# Reshaping a nanobody's interface with a Staphylococcus DUF1024 protein

The surface this nanobody covers is a helical stretch toward the C-terminus of a DUF1024 family protein from Staphylococcus. It mixes polar side chains, mostly asparagines, with alanines and larger nonpolar residues.

Target sequence: MAYEYEHEHRNMKAGVYSGLATNESVEEIKEVYRKAKAFDEVKQYALSKNKDFEDRKDTARSNKEFNYFNTLQIANRAIINKCKQLEDNQND

Starting nanobody (VHH): EVQLQASGGGLVQAGGSLRLSCAASRSLSSFVLLGWYRQAPGKQRELVASITSDGSLNYPDSVKGRFAISRDNAENTVYLQMNSLKPEDTAVYYCNTVTFNFRQFWGQGTQVTVSS

Here is the predicted structure of the unmutated complex.
């Protein structure tokens, strides 16, 4: 958080911005970082769930149990794919 | 709570076609996955089609090229178009959905019978 905030200040024009940020400007920057962190957390959660679903499929004791976790894994893969798509669009 | 109403089953000759419908009680945008399963008497339930919110389609080899899942967001309805039907496609067909908080919901089945 702190070094990222200083990095954003260094990218602003002239030293004027580093000493003159308003409370509204600071809150906007905090909100941007909060949303970025939330995205990373959602992505990591979905990646972790994909592994959990794979393990549950591999240890399934019935066809019903396998299909339950297989369906959830397919759904979860759509979330992972969307995250990757959004990251690729950001790099373009 | 999500309610799913499957319909469109019936008796059809081998080589024929049927279109199954599944009406949802919520907007289809509420779901990350829309799918169809089937279960023949004495057999395990199996996935036959899914469509996810990213547009990905999933079919097992046994139906690929013959079945197509689609959706109509205005009617809150998902479809299964079944072509080139074979006697081994005889089963009860179930629609299901997964919400974005990963709750699964199932419709009642609709019987499809394919005569030789």
């Amino acid at each position: 958080m702190a070094y990222e905030y200083e990095h954003e200040h260094r990218n602003m024009k002239a030293g004027v911005y580093s000493g003159l940020a308003t409370n509204e400007s600071v809150e906007e920057i905090k909100e941007v970082y909060r949303k970025a962190k939330a995205f990373d957390e959602v992505k990591q959660y979905a990646l972790s769930k994909n592994k959990d679903f794979e393990d549950r499929k591999d240890t399934a004791r019935s066809n019903k149990e396998f299909n339950y976790f297989n369906t959830l894994q397919i759904a979860n893969r759509a979330i992972i794919n969307k995250c990757k798509q959004l990251e690729d669009n950001q790099n373009d | 709570e999500v309610q799913l109403q499957a319909s469109g089953g019936g008796l059809v000759q081998a080589g024929g076609s049927l279109r199954l419908s599944c009406a949802a009680s919520r907007s289809l945008s509420s779901f990350v996955l829309l799918g169809w399963y089937r279960q023949a008497p004495g057999k395990q339930r199996e996935l036959v089609a899914s469509i996810t919110s990213d547009g990905s389609l999933n079919y097992p080899d046994s139906v690929k090229g013959r079945f197509a899942i689609s959706r109509d967001n205005a009617e809150n309805t998902v479809y299964l178009q079944m072509n080139s039907l074979k006697p081994e496609d005889t089963a009860v067909y179930y629609c299901n959905t997964v919400t974005f908080n990963f709750r699964q919901f199932w419709g009642q089945g609709t019987q499809v019978t394919v005569s030789s």

Every structure here, and the effect of every swap, is inferred from computational prediction rather than measured. Numbering is sequential along each chain and follows no antibody scheme.

Each candidate is built on the running best and compared with it. At the outset that is the starting nanobody, which has no reliable modelled position on the target.

## 1. N58M and F102R

Swapping N58M in CDR2 together with F102R in CDR3 is predicted to be harmful. One swap replaces a polar amide with a flexible nonpolar chain, and the other replaces an aromatic ring with a positive charge. Neither design docks convincingly, so contacts cannot explain the drop, and this candidate cannot separate the two swaps.

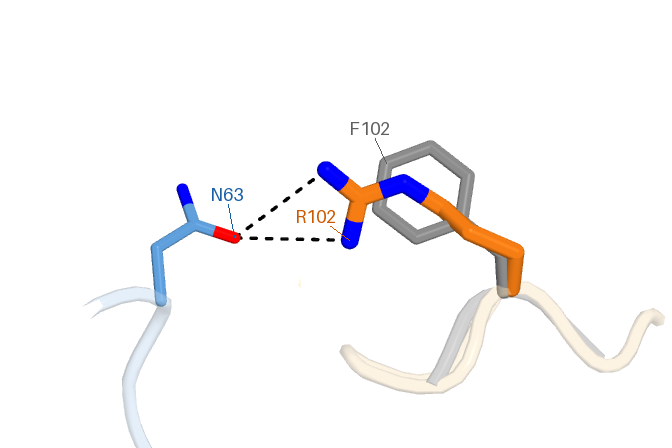
Binder F102R near target N63, with the old binder laid onto the new pose; in close-ups the old side chain is gray, the new one orange and target residues blue. Throughout, dashed lines are the polar contacts of just the one model drawn; some don't hold up in repeat predictions, and the text doesn't count them.

## 2. S56R

With S56R in CDR2, the candidate scores below the starting design. Arginine puts a long, charged side chain where there was only a small hydroxyl. The placement is uncertain before and after, so whether size or charge matters stays open.

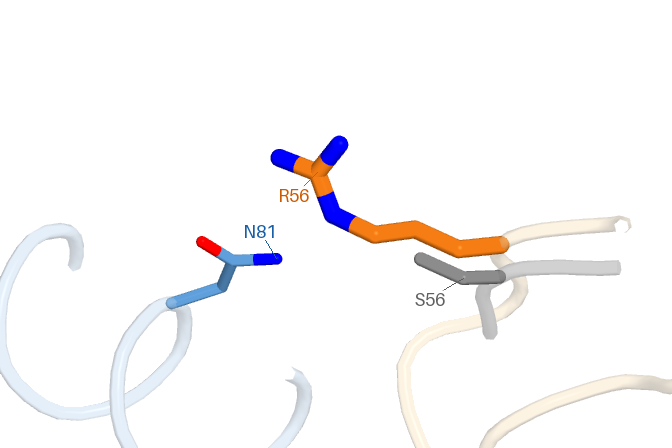
Binder swap S56R, shown with target N81.

## 3. N58F

N58F, alone in CDR2, underperforms in silico. This is the second nonpolar replacement for binder N58 to appear in a lower-scoring candidate, and here the swap is isolated. The position may prefer a polar residue, though there is no dependable pose to check that against.

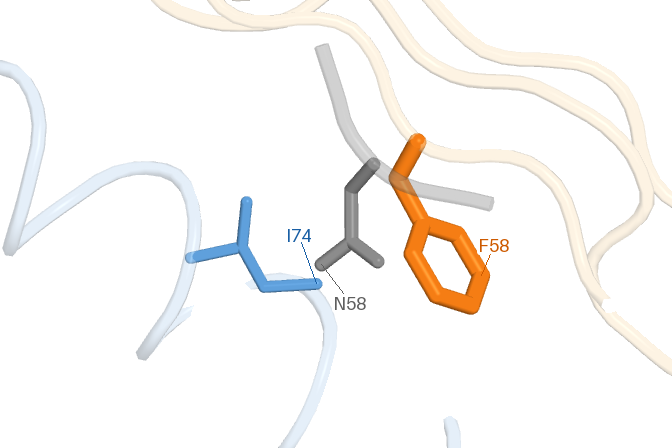
Binder swap N58F, shown with target I74.

## 4. D54A

For D54A in CDR2, predicted affinity is lower. Alanine removes both the negative charge and the hydrogen-bonding ability of the aspartate. Aspartates often stabilize loop turns, so the cost could lie within the binder, but neither model is settled enough to tell.

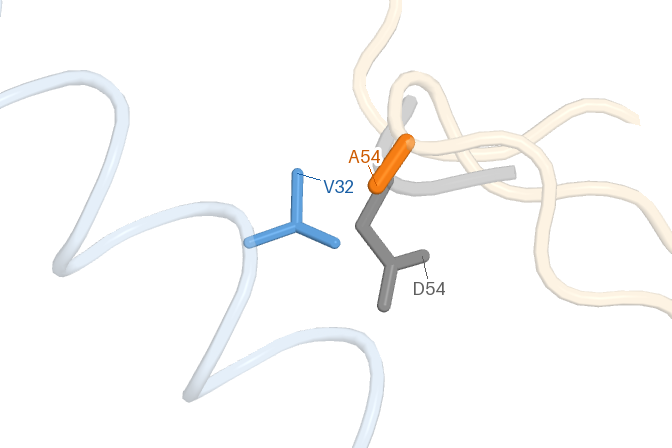
Binder D54A near the target's V32, with the old binder laid onto the new pose.

## 5. V32N and Q104Y

The pairing of V32N in CDR1 and Q104Y in CDR3 is expected to reduce affinity. It makes a small hydrophobic position polar and exchanges a flexible amide for a bulky ring. No trustworthy contacts emerge, and either swap or both could be responsible.

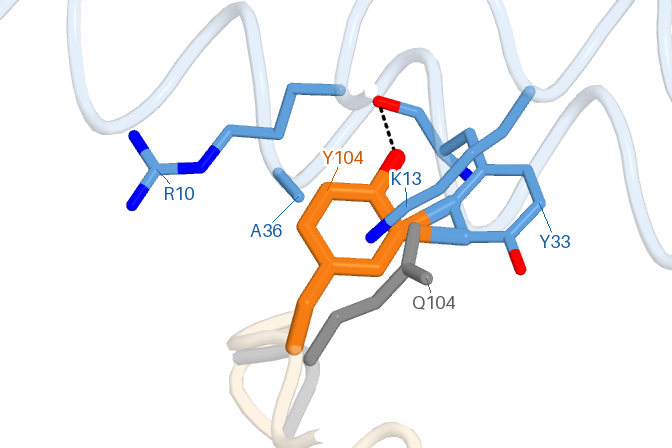
Binder Q104Y with the target's R10, K13, Y33 and A36, the old binder overlaid on the new pose.

## 6. T52R

T52R in CDR2 scores below the running best, which is still the starting design. Threonine is compact and branched close to the backbone, whereas arginine is long and cationic. A poorer fit is plausible, but the binding mode remains unresolved in both designs.

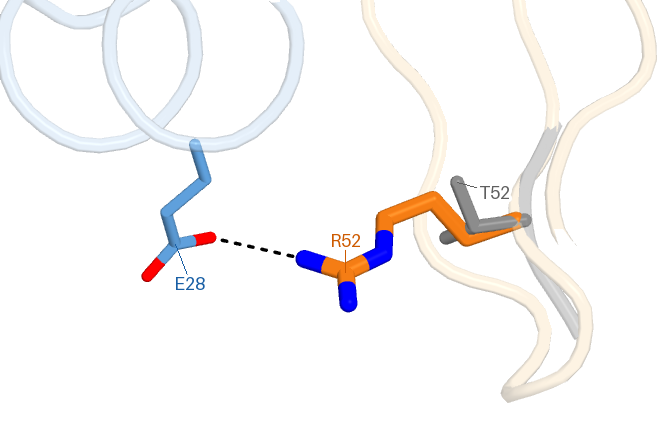
Binder T52R with target E28, the old binder superimposed on the new pose.

## 7. D54E

Lengthening the CDR2 acid by one methylene, D54E, is predicted to be harmful. Again there are no reliable contacts to compare. Since both alanine and glutamate underperform here, charge alone seems insufficient, and the short reach of aspartate may be what suits this position.

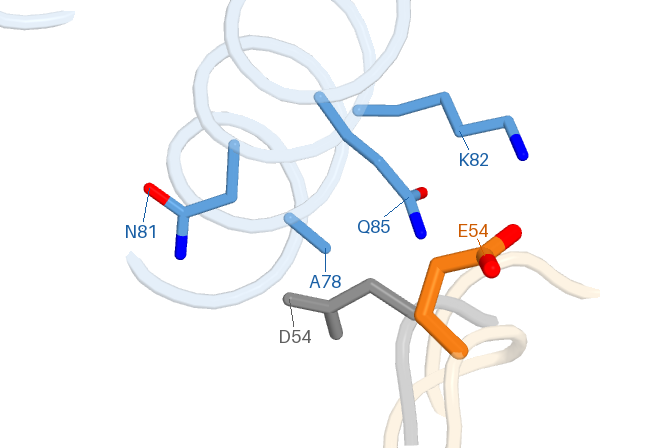
Binder D54E alongside target A78, N81, K82 and Q85.

## 8. V32P

V32P in CDR1 leaves predicted affinity about where it was. This candidate does settle into a defined pose, with binder P32 resting against target A75 and I79. Proline restricts the loop and offers a small nonpolar ring, a reasonable match for those two side chains. The clearer pose brings no advantage in the ranking, however, so the starting design stays.

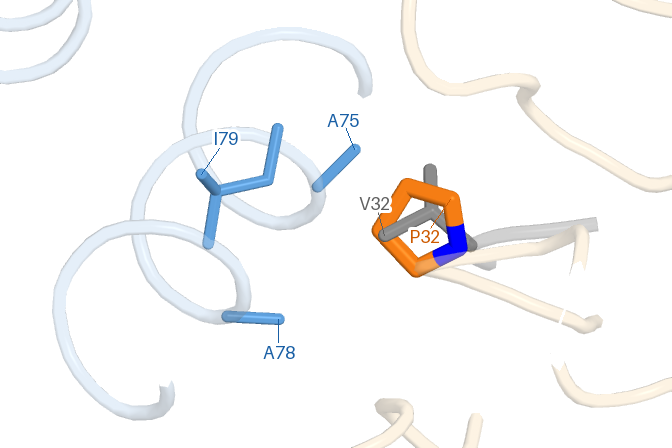
Binder V32P with target A75, A78 and I79.

## 9. S56N

The CDR2 swap S56N underperforms the starting design in silico. Asparagine is neutral and much smaller than the arginine tried earlier, so positive charge cannot account for both results. A preference for a small residue would fit, although no credible pose supports that inference.

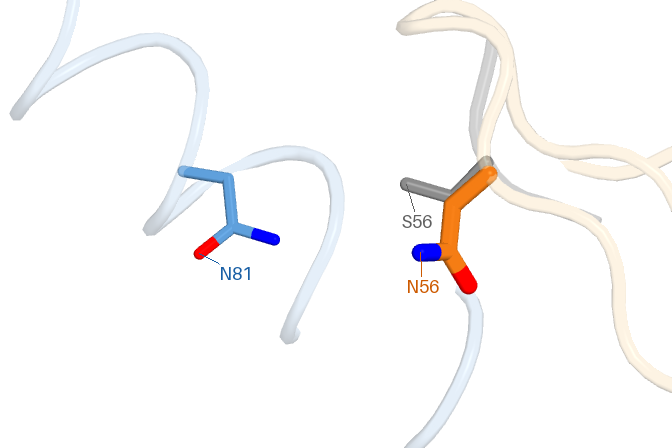
Binder swap S56N, shown with target N81.

## 10. F102I

With F102I in CDR3, predicted affinity falls. Isoleucine keeps the position hydrophobic but gives up the broad, flat ring, which hints that size or shape matters here. Neither design is placed firmly enough to identify a lost contact.

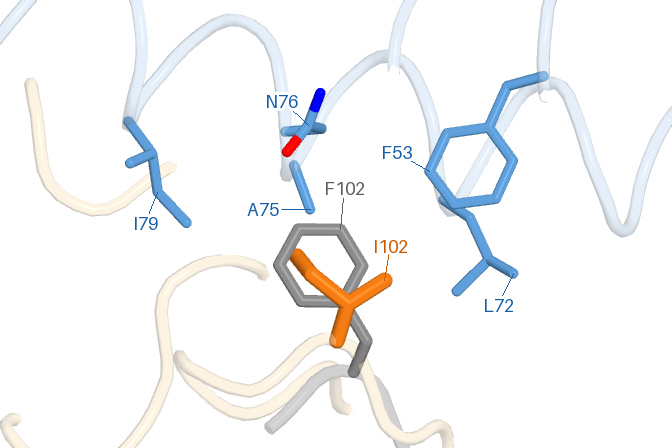
Binder F102I among the target's F53, L72, A75, N76 and I79.

## 11. S53I

The CDR2 swap S53I outperforms the starting design in silico. Where the serine version has no settled pose, this one docks with binder I53 against target A78.

An alanine on a helix leaves a low, nonpolar patch that a larger side chain from a partner can cover. Isoleucine is better suited to that than a small, polar serine, and probably helps anchor CDR2. S53I is carried forward, making this candidate the running best.

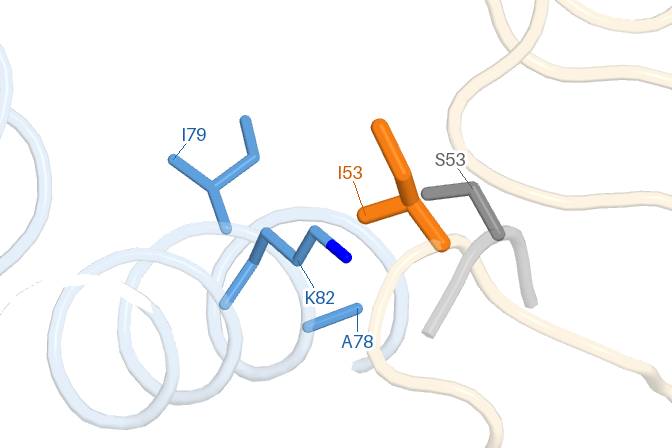
Binder S53I with target A78, I79 and K82.

## 12. L57I

L57I in CDR2 is predicted to be harmless, with no gain either. Neither leucine nor isoleucine keeps up a consistent contact with the target. Moving a branch point on a side chain outside the interface would be expected to do little, and the running best keeps L57.

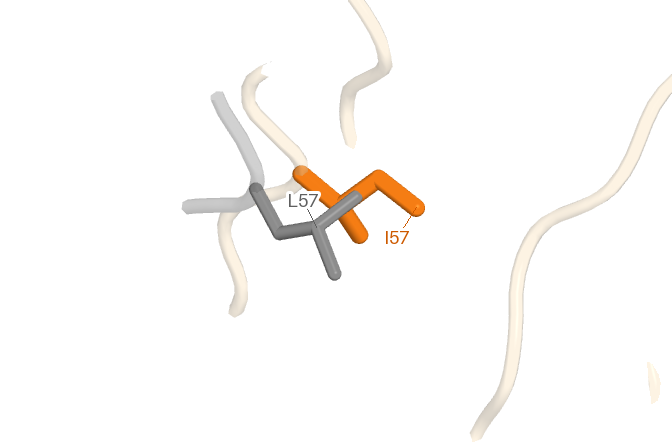
Binder L57I, with no target residue close enough to be drawn.

## 13. I53F and Q104M

Together, I53F in CDR2 and Q104M in CDR3 are expected to enhance affinity. Binder I53 reaches only target A78, while binder F53 spreads across A78, I79 and K82. The ring offers a wider nonpolar face, which can suit even a lysine because of its long hydrocarbon stem.

Binder Q104 lies against target Y68, T71 and L72 and forms a hydrogen bond to the backbone of Y68. Methionine keeps those neighbours and gives up the bond, bringing a flexible, nonpolar chain to a largely nonpolar patch. Elsewhere, binder D54 loses its hydrogen bond to target N81 and its packing against N81 and K82.

The candidate comes out ahead despite these losses, which suggests that nonpolar fit outweighs those particular polar contacts. Neither swap is tested alone, so the credit belongs to the pair, and both enter the running best.

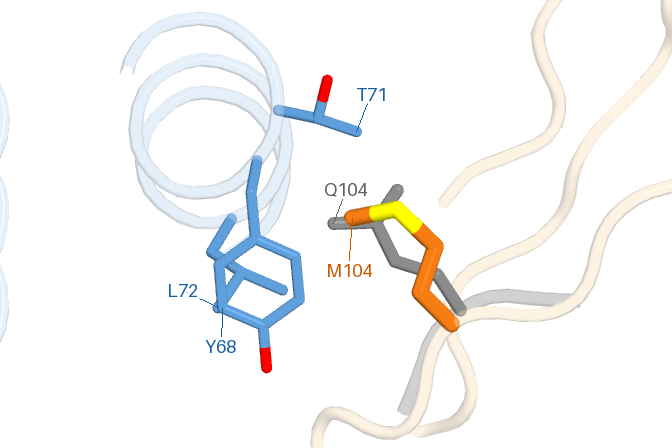
Binder Q104M with target Y68, T71 and L72.

## 14. V32P

Tried on the new background, V32P scores level with the running best. Valine and proline both sit against target A75 and I79.

The surrounding contacts do shift. Binder F100 picks up target I79, and binder F102 gains K49 while losing A75. Binder D54 leaves target A78, and the backbone hydrogen bond from binder R45 to target N67 disappears. These gains and losses may roughly cancel, and V32 is retained.

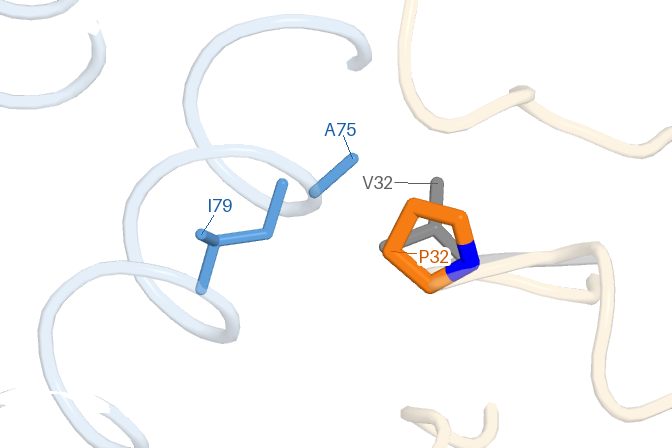
Binder V32P with target A75 and I79.

## 15. F102I

Repeating F102I on the current running best makes predicted affinity far lower. Before the swap, binder F102 nestles among target L72, A75, N76 and I79 and also touches the target's own F53. Afterwards, the nanobody can no longer be placed with confidence.

The ring spans about two helical turns, a surface that the shorter, branched isoleucine probably cannot cover. This agrees with candidate 10: hydrophobicity alone does not appear to be enough at position 102.

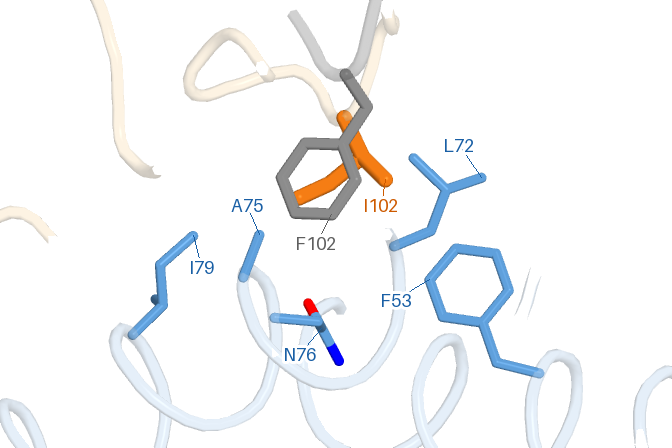
Binder F102I, shown with the target's F53, L72, A75, N76 and I79.

## 16. F53L and F102K

Combining F53L in CDR2 with F102K in CDR3 is predicted to be very harmful. In the running best, binder F53 covers target A78, I79 and K82, while binder F102 covers the adjoining patch from L72 to I79. With both rings gone, no dependable pose remains.

Lysine would bring a charge onto a mostly nonpolar surface, and candidate 15 already shows how sensitive position 102 is. Leucine may also cover less at position 53, but its share of the loss is unknown.

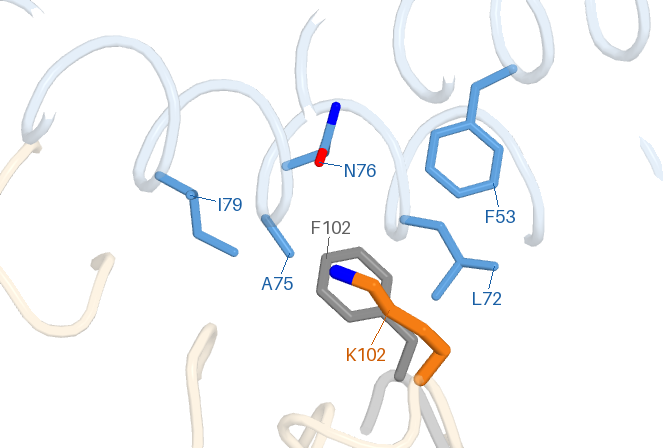
Binder F102K with the target's F53, L72, A75, N76 and I79, the variant laid onto the earlier design's pose.

## 17. L33Y

L33Y in CDR1 is predicted to be helpful. Leucine and tyrosine touch the same target residues, T71, I74 and A75, so no new partner explains the gain.

One reading is that the larger, flatter ring fills the same space more completely. Tyrosine is often comfortable on a partly polar surface like this one, although no hydrogen bond to the target appears for it. Y33 joins the running best.

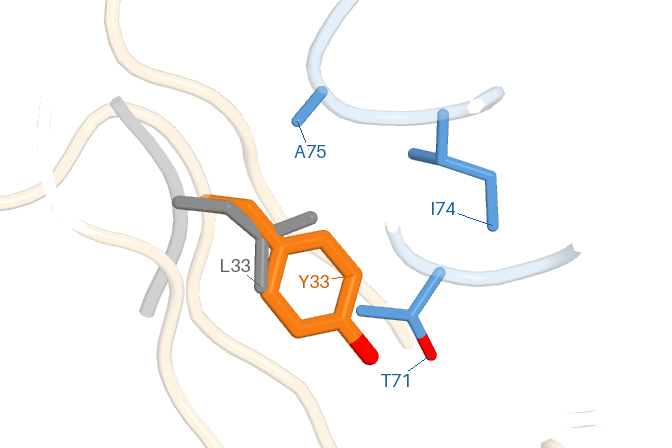
Binder L33Y with target T71, I74 and A75.

## 18. S50D

With S50D in CDR2, the candidate scores far below the running best. Binder S50 only grazes target I74, yet the aspartate version loses its defined pose.

A carboxylate beside an isoleucine could be shielded from water without gaining a compensating partner, or it could disturb neighbouring binder residues. Either would explain how a position with so little contact can be so sensitive. S50 stays.

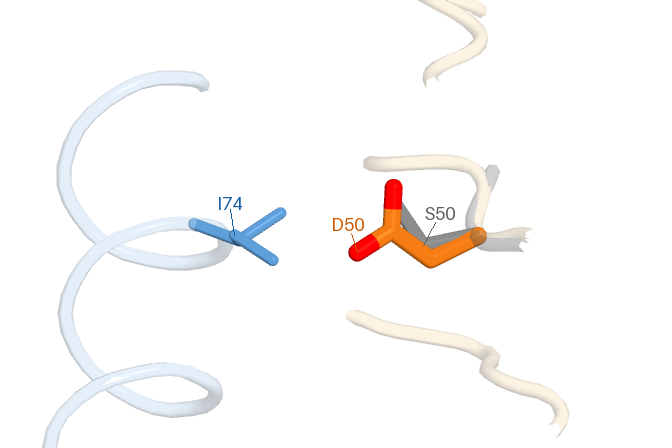
Binder S50D with target I74, the variant laid onto the earlier design's pose.

## 19. S56T

S56T in CDR2 makes no appreciable difference to predicted affinity. Both side chains just brush target N81 at the rim of the interface. Threonine stays small and keeps the hydroxyl, which may be why it is tolerated, though the less successful arginine and asparagine were tried on a different background. The running best keeps S56.

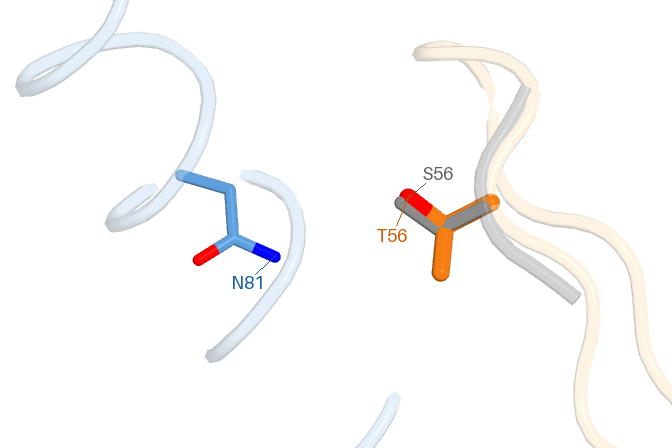
Binder swap S56T, shown with target N81.

## The overall best design

Candidate 17 is the overall best, with this sequence: EVQLQASGGGLVQAGGSLRLSCAASRSLSSFVYLGWYRQAPGKQRELVASITFDGSLNYPDSVKGRFAISRDNAENTVYLQMNSLKPEDTAVYYCNTVTFNFRMFWGQGTQVTVSS

It differs from the start by L33Y, S53F (by way of isoleucine) and Q104M, and it scores far above the starting nanobody. Its modelled interface is only moderately confident, and whether it really binds is unknown.

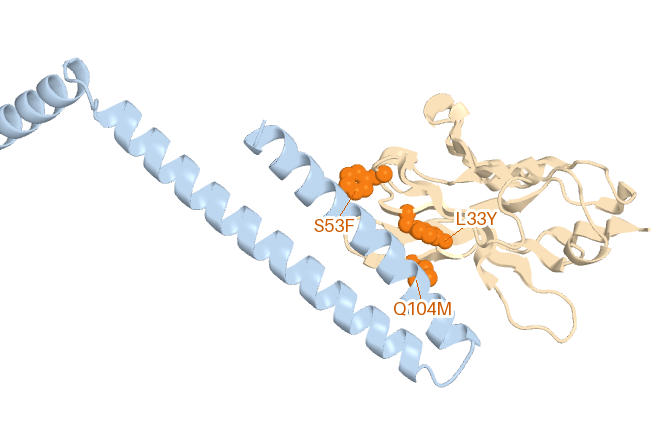
The whole final complex, with the target pale blue, the binder pale orange and the changed side chains Y33, F53 and M104 as orange spheres.

## What this target wants from a binder

The predictions favor continuous nonpolar coverage of the target helix from Y68 to K82. The best-supported requirement is phenylalanine at binder position 102, over target L72, A75, N76 and I79. They also favor tyrosine at binder position 33, over target T71, I74 and A75, and a substantial hydrophobic residue at 53, over target A78. The best-scoring arrangement pairs binder F53 with M104, which lies against target Y68, T71 and L72.

Smaller binder residues fill in around these: V32 on target A75, T52 on I74 and A78, D54 on A78, and V98 on L72 and A75. The hydrogen bonds come from the framework at the polar end of the site. Binder Y37 bonds to target T71 and the backbone of N67, and the backbone of binder R45 bonds to target N63 and N67. No swap tests those framework positions.

The predictions argue most strongly against replacing binder F102, even with isoleucine, and against aspartate at position 50. On the less certain evidence of the poorly placed starting design, they also favor keeping T52, D54 and N58, along with a small residue at 56. Proline at 32, threonine at 56 and isoleucine at 57 are tolerated but offer no predicted gain.